A tryptophan sits on an exposed strand of the target, an Immunity protein 52 domain-containing protein, offering a partner both a backbone to pair with and a broad ring to lie against. The partner here is a 64-residue minibinder. All structures and binding outcomes described are computed predictions, and none has been measured in the laboratory.

Target sequence: MSITNPQVIDIWVIPTWEPSNIVLIISDHLEWGDKAQQGEHLQLLQDKINTYVAFIESGEIYTEIPGALGKSPLIRINGLYELPEQGEFFIDRAAEVLKEVGIRLEFVLDENETIRNM

Starting binder: MKIPEFIRKMPQGTPEYRHTLKVAQQAEREGTFEVKDKPSNAEKNSPLQLAVTRLFNRMFGIPN

Predicted structure:
Amino acid sequence: MSITNPQVIDIWVIPTWEPSNIVLIISDHLEWGDKAQQGEHLQLLQDKINTYVAFIESGEIYTEIPGALGKSPLIRINGLYELPEQGEFFIDRAAEVLKEVGIRLEFVLDENETIRNM
Amino acid sequence: MKIPEFIRKMPQGTPEYRHTLKVAQQAEREGTFEVKDKPSNAEKNSPLQLAVTRLFNRMFGIPN
């Protein structure tokens, strides 16, 4: 599922170029909207991040993904829309908190353009 | 790529479907991947999770 189901782990990948990493991916398709909508969106994101943190801390990650053992966890948010200012602030601060225990957090903006015929 | 079952269940023609499918396709190109669509059974009250929650609450003026 996506960000709208905060209790679910969406996707994982072990990158070919950085095989010492295990990337846990959140699919975030939501627009940010006005300030109230941004707050609601960040609450969903906070819930989703905490689910992913619990998945790592409990060791559930190793029973579900045996190949994750010994790898560095990265939580990646793949967003359809750019982070607003308060979203950037939240992600930066949350990343600082998680870094203390060896968990990385990042936001990546995906293209939402229609691919032109080549 | 074979479209994962949990993505196939999503309403097609929506941003949720299109974005999630694109993200899965990018993961496939990046390396060994899996679409999990599985609830975590882990407890939700660790000190680390509380620190993230407290950060959010502080930003929006929510009492702890």

The binder's strand runs alongside that tryptophan, target W12, and the loop that follows extends the backbone pairing. Binder helix 2 rests on the target's strands, while helix 3 lies across its helices. Each variant is compared with the reference, the best design so far, which at first is the starting binder.

## Variant 1: position 26

Substituting Q to R at position 26, in binder helix 2, leaves predicted binding unchanged. The glutamine only grazes target N78 and D110, whereas arginine forms a salt bridge with D110. Such a pairing may gain little because both charges must give up contact with water. The reference stays.

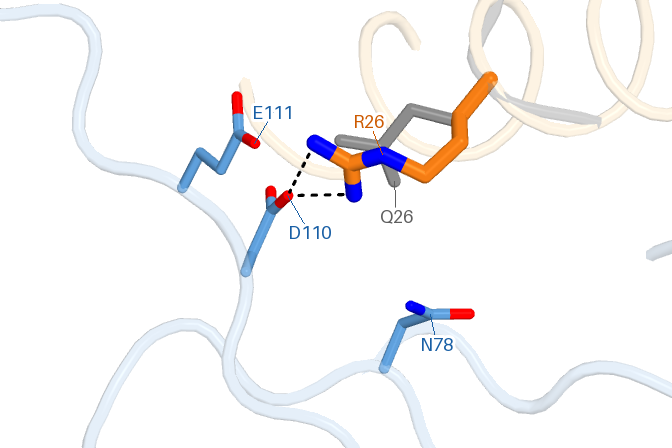
Q to R at position 26 near target N78, D110 and E111, with the old side chain gray, the new one orange and target residues blue. Each close-up shows one of several predicted models, with close polar atoms joined by dashes; some don't hold up in repeat predictions, and the text doesn't count them.

## Variant 2: position 60

With F to M at position 60, in helix 3, the binder is about as likely to bind, by the model. The ring lies against target G39, L42 and Q86, while methionine merely brushes G39. New contacts elsewhere, including binder K44 with target T51, may offset the lost packing. Phenylalanine is retained.

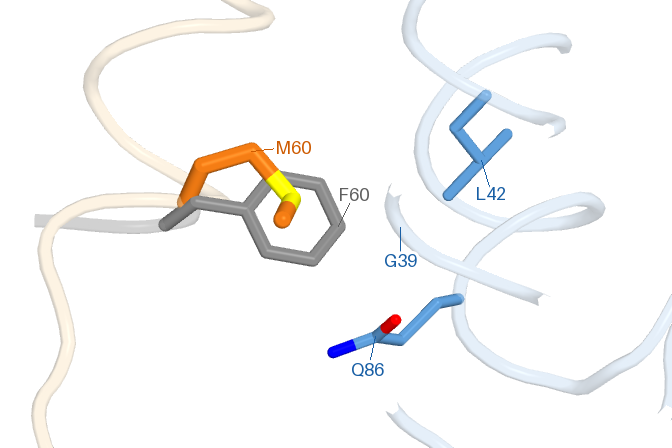
F to M at position 60, with target G39, L42 and Q86.

## Variant 3: position 31

G to N at position 31, in the binder's strand, is predicted to weaken binding greatly. Glycine lightly touches the target from V13 to T16, and the variant cannot be placed on the target reliably. Plausibly there is no room for a side chain, or the backbone needs a conformation that favors glycine. G31 stays in the binder.

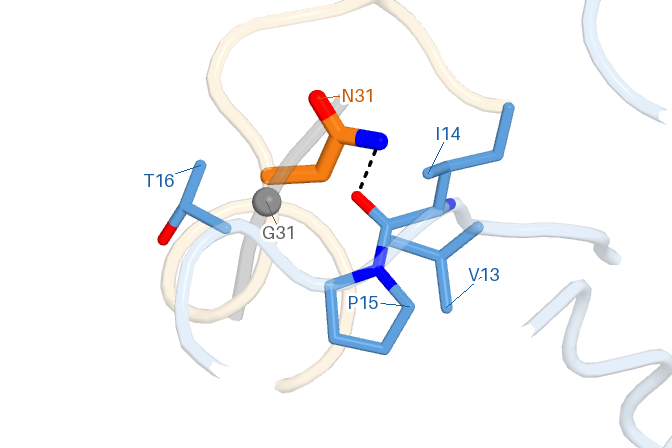
G to N at position 31, beside target V13, I14, P15 and T16.

## Variant 4: position 27

Predicted binding is sharply reduced by A to L at position 27, in helix 2. Alanine makes glancing contact with target I11, V13 and I25, and leucine yields no trustworthy bound structure. Although those neighbors are hydrophobic, the gap is probably too shallow for leucine: light contact need not mean spare room. Alanine is kept.

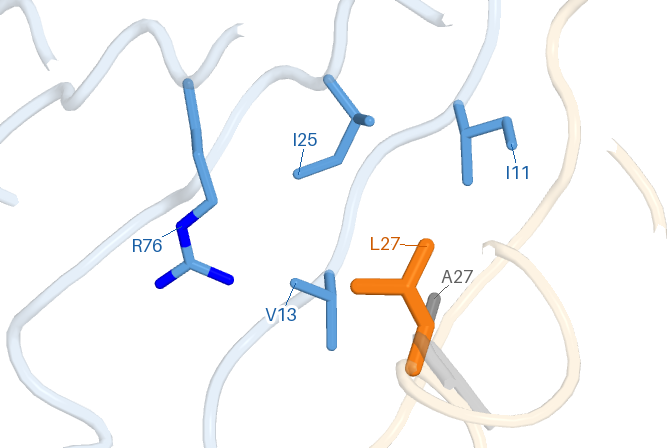
A to L at position 27, with target I11, V13, I25 and R76.

## Variant 5: position 34

E to W at position 34, in the strand, makes no appreciable difference to predicted binding. The backbone hydrogen bond to target W12 survives, the side-chain bond is lost, and packing spreads from W12 to target I14 and I65. Binder T32, V35 and K36 each lose contact, which may cancel the benefit of the larger ring. The reference stands.

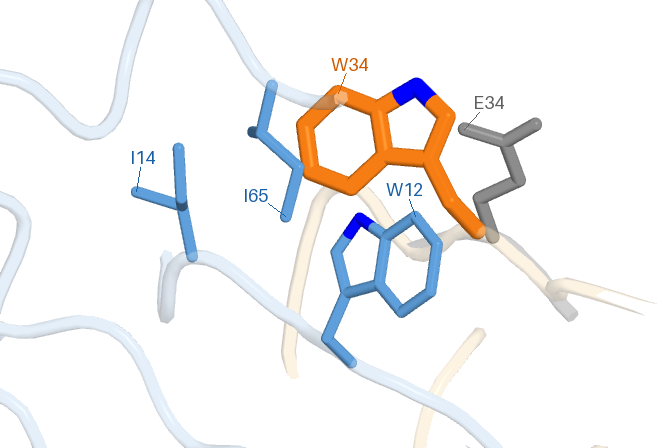
E to W at position 34, with target W12, I14 and I65.

## Variant 6: position 38

After K to L at position 38, in the loop beyond the strand, predicted binding holds steady. Leucine keeps the backbone bond to target I9 and rests against that residue, but lysine's salt bridge to target E64 disappears, as does the one from binder K36. Hydrophobic contact seems to replace charge pairing about evenly, and lysine stays.

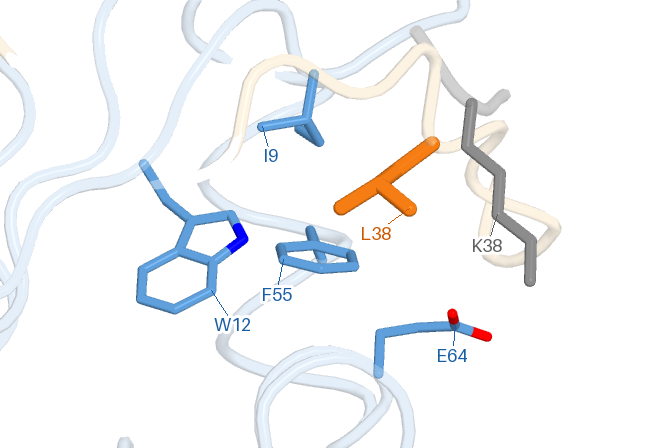
K to L at position 38, with target I9, W12, F55 and E64.

## Variant 7: position 48

L to K at position 48, in helix 3, is predicted neither to strengthen nor to weaken binding. Leucine covers target V53, E57, V97, L98 and V101, of which lysine reaches only E57 and V101. A positive charge near the glutamate may compensate for the thinner packing, though no salt bridge appears. Leucine remains.

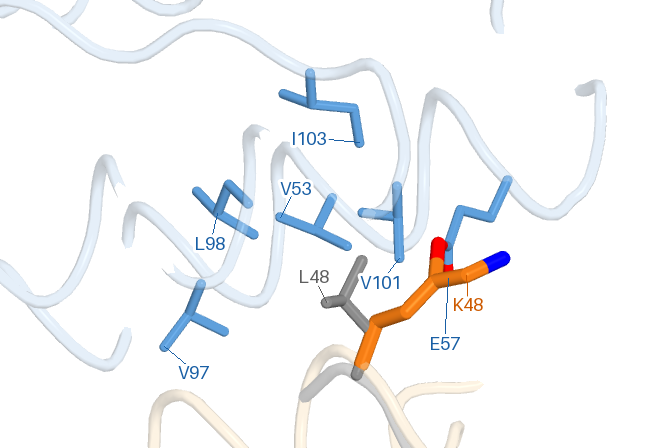
L to K at position 48, among target V53, E57, V97, L98 and V101.

## Variant 8: position 41

N to H at position 41, in the loop, leaves predicted binding where it was. Both residues bond to target E60 through the binder's backbone, which suggests that the side chain matters little. Binder K44 and Q49 pick up hydrogen bonds to target T51 and E57, respectively, without evident benefit. The substitution is set aside.

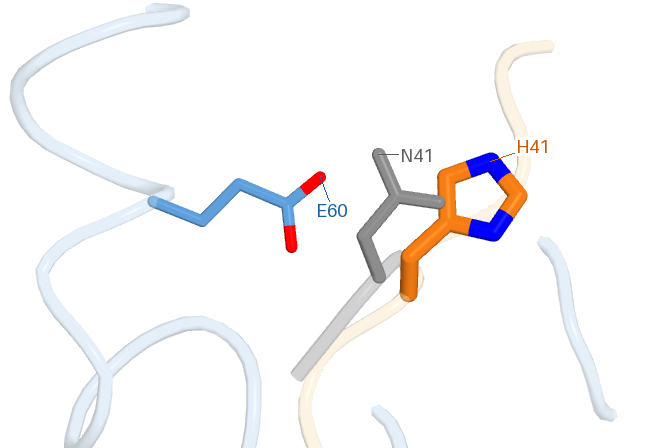
N to H at position 41, beside target E60.

## Variant 9: position 40

The model finds binding about equally likely with S to T at position 40, in the same loop. Threonine preserves the backbone pairing with target Q7 and the hydrogen bond to target E60. The shared hydroxyl probably explains the tolerance, with the extra methyl adding little. Serine is retained.

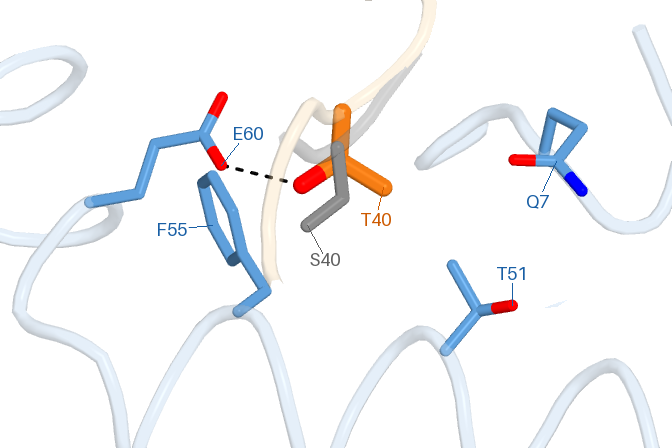
S to T at position 40, with target Q7, T51, F55 and E60.

## Variant 10: position 56

For F to H at position 56, in helix 3, predicted binding is unchanged. Either ring nestles against target L42, Q43 and Q46. This partly polar patch appears to accept a smaller, more polar ring, but histidine makes no new interaction there and is not adopted.

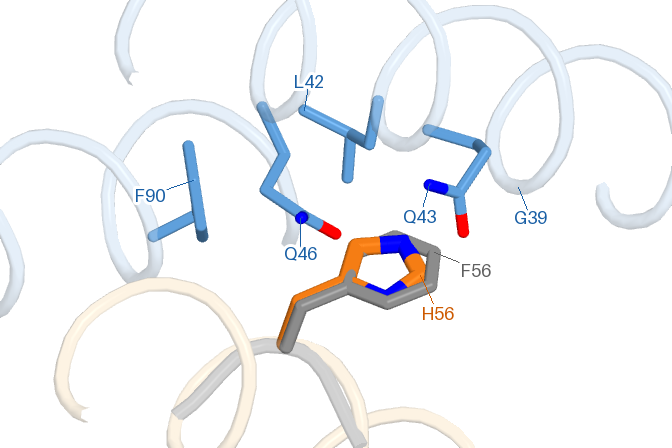
F to H at position 56, with target G39, L42, Q43, Q46 and F90.

## Variant 11: position 34

E to I at position 34 has a neutral effect on predicted binding. Isoleucine, whose branched shape suits strands, keeps backbone bonding and packing with target W12, while neighboring contacts rearrange. Glutamate, tryptophan and isoleucine all fare alike, so the backbone probably does the essential work here. Glutamate stays.

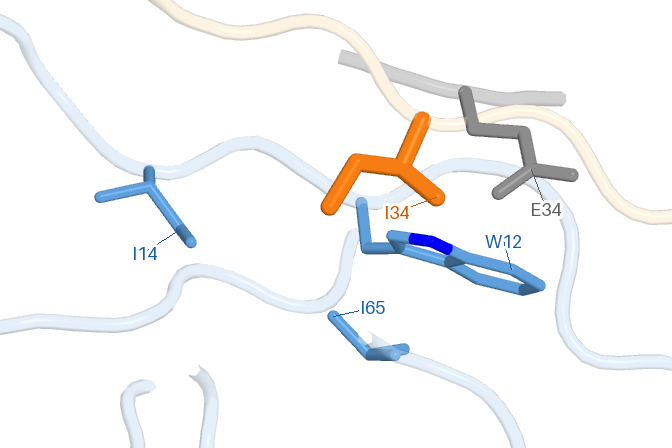
E to I at position 34, with target W12, I14 and I65.

## Variant 12: position 19

H to T at position 19, in helix 2, leaves the design no more or less likely to bind, by the model. Histidine touches target S27, D28, H29, G79, L80 and D110 and bonds to the backbone of target D28 and N78. Threonine reaches only target H29, and binder T20 loses its bond to target S27. Binder V23 and K44 gain some contact, but the contacts do not readily explain why so large a loss is tolerated. The reference is kept.

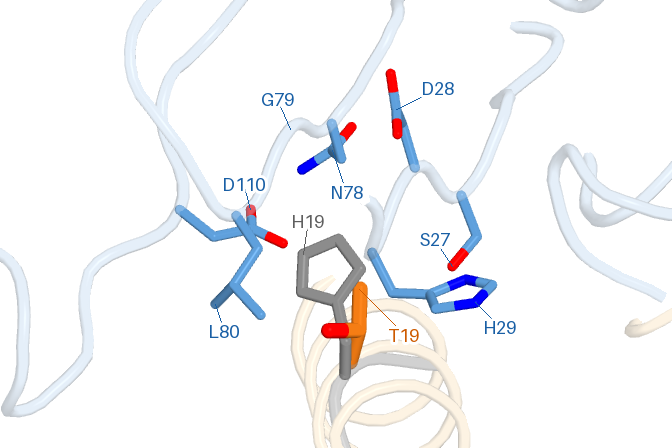
H to T at position 19, with target S27, D28, H29, N78, G79, L80 and D110.

## Variant 13: position 49

Q to T at position 49, in helix 3, is predicted to strengthen binding. Threonine keeps glutamine's contact with target N50 and V53, gives up target A54, and bonds to N50 through its own backbone. Binder K44 now leans on target N50 and forms a salt bridge with target D47, while binder Q26 bonds to target N78. The shorter side chain may let the helix and preceding loop settle more snugly. This variant becomes the reference.

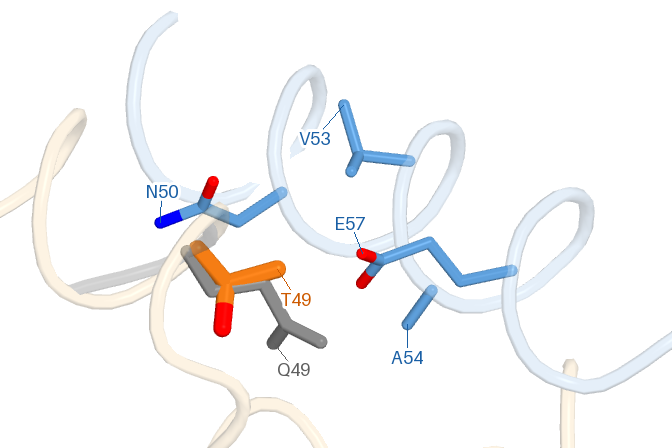
Q to T at position 49, with target N50, V53, A54 and E57.

## Variant 14: position 41

N to H at position 41, now in a binder carrying T49, again leaves predicted binding unchanged. The backbone bond to target E60 persists. The same result in a different background supports the idea that this contact depends little on the side chain. Asparagine remains.

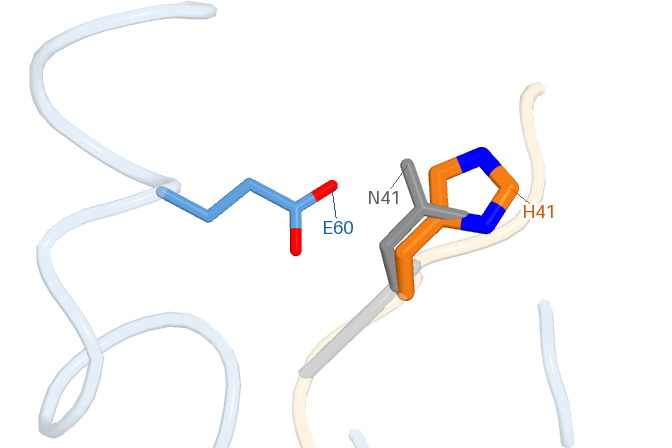
N to H at position 41, next to target E60.

## Variant 15: position 56

With F to Y at position 56, predicted binding is improved. Tyrosine preserves the packing against target L42, Q43 and Q46 and adds a hydrogen bond to the backbone of target G39. Elsewhere, binder V35 meets target M1, and binder Q26 loses its bond to target N78. Neither phenylalanine nor histidine makes the G39 bond, so the reach of the hydroxyl is the likely advantage. Binder Y56 joins T49 in the new reference.

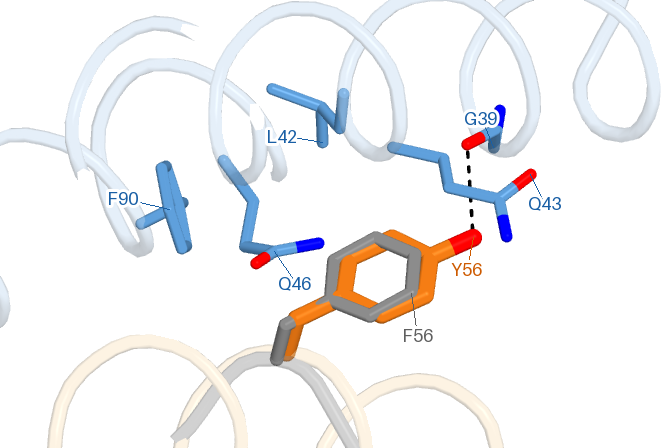
F to Y at position 56, with target G39, L42, Q43, Q46 and F90.

## Variant 16: position 35

V to I at position 35, in the strand, does not shift predicted binding. Valine contacts target M1 and I11, and isoleucine only I11, with a mixture of gains and losses elsewhere. The extra carbon apparently finds no further surface to bury, and valine is kept.

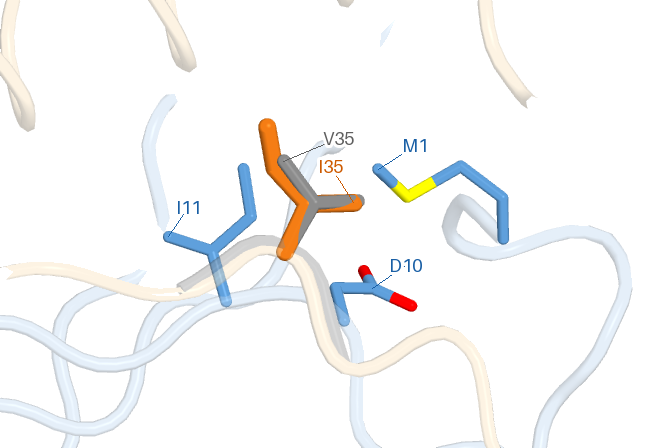
V to I at position 35, with target M1, D10 and I11.

## Variant 17: position 60

F to A at position 60 makes the design less likely to bind, by the model. The ring's packing against target G39, L42 and Q86 vanishes, and alanine keeps no lasting contact. Since methionine is tolerated in an earlier background despite touching little, hydrophobic bulk may matter more than the ring itself. The reference keeps phenylalanine.

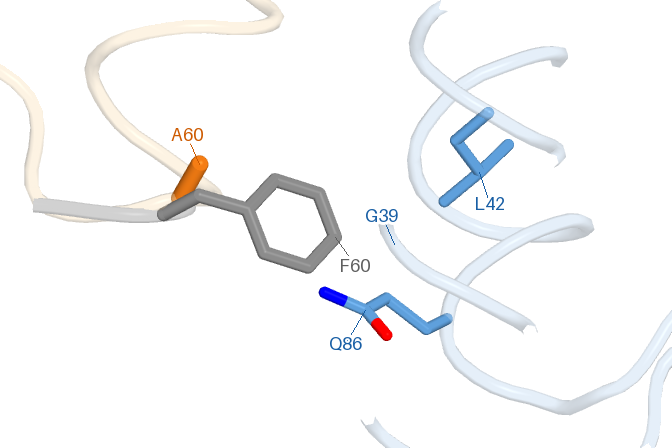
F to A at position 60, with target G39, L42 and Q86.

## Variant 18: position 37

D to G at position 37, in the loop just past the strand, improves predicted binding. Although aspartate pairs with target I9 in the starting design, in the current reference it only skims target M1, V8 and I9. Glycine makes backbone hydrogen bonds with target I9 and D10. Binder F6, P15 and S40 gain packing against target V8, H29 and I9, respectively, while binder T20 and V35 lose touch with target M1. Glycine's freedom of conformation probably lets the loop follow the target's backbone more closely. The substitution is carried forward.

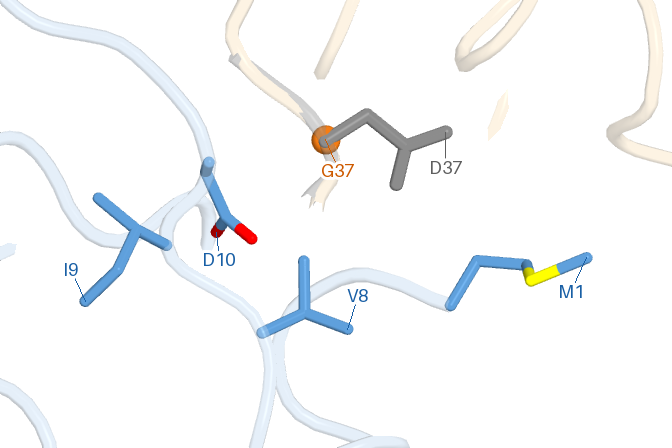
D to G at position 37, with target M1, V8, I9 and D10.

## The resulting design

The best design overall is variant 18, which combines D to G at position 37, Q to T at position 49 and F to Y at position 56. By the model it is far more likely to bind than the starting binder, and its interface is predicted with confidence.

Final binder: MKIPEFIRKMPQGTPEYRHTLKVAQQAEREGTFEVKGKPSNAEKNSPLTLAVTRLYNRMFGIPN

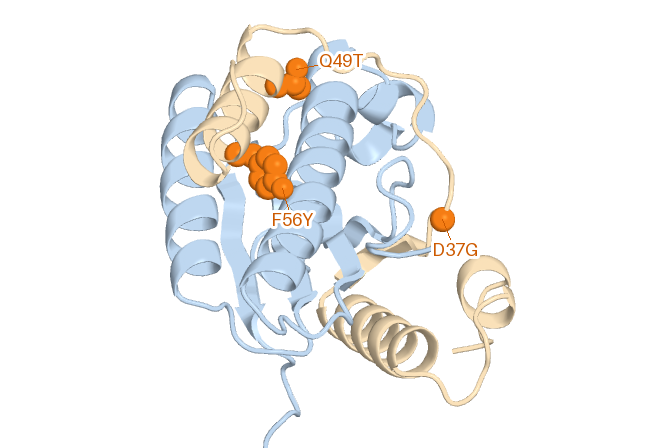
The whole final complex, with the target pale blue, the binder pale orange and the side chains that differ from the start as orange spheres.

## What the target wants from a binder

The predictions favor a long run of backbone pairing, from binder E30 to S40, along the target between T16 and Q7. Glycine suits binder position 37, apparently by easing that pairing. Positions 34, 38, 40 and 41 accept the alternatives tried, all of which preserve their own backbone bonds.

On helix 3, the predictions favor a compact threonine at position 49 beside target N50, a tyrosine at 56 that reaches the backbone of target G39, and a sizeable hydrophobic side chain at 60. Binder L48, L55 and M59 cover the adjoining target helix, though 48 tolerates lysine and the other two are untested. On helix 2, binder H19 makes broad contact, yet threonine serves about as well.

The changes to avoid are enlarging binder G31 or A27, where the substitutions tried greatly reduce predicted binding, and trimming position 60 to alanine. An extra salt bridge at 26 or added bulk at 34 or 35 brings no predicted gain. The modelled site appears to reward a close backbone fit, with small residues where the chains approach each other and larger ones toward the end of helix 3.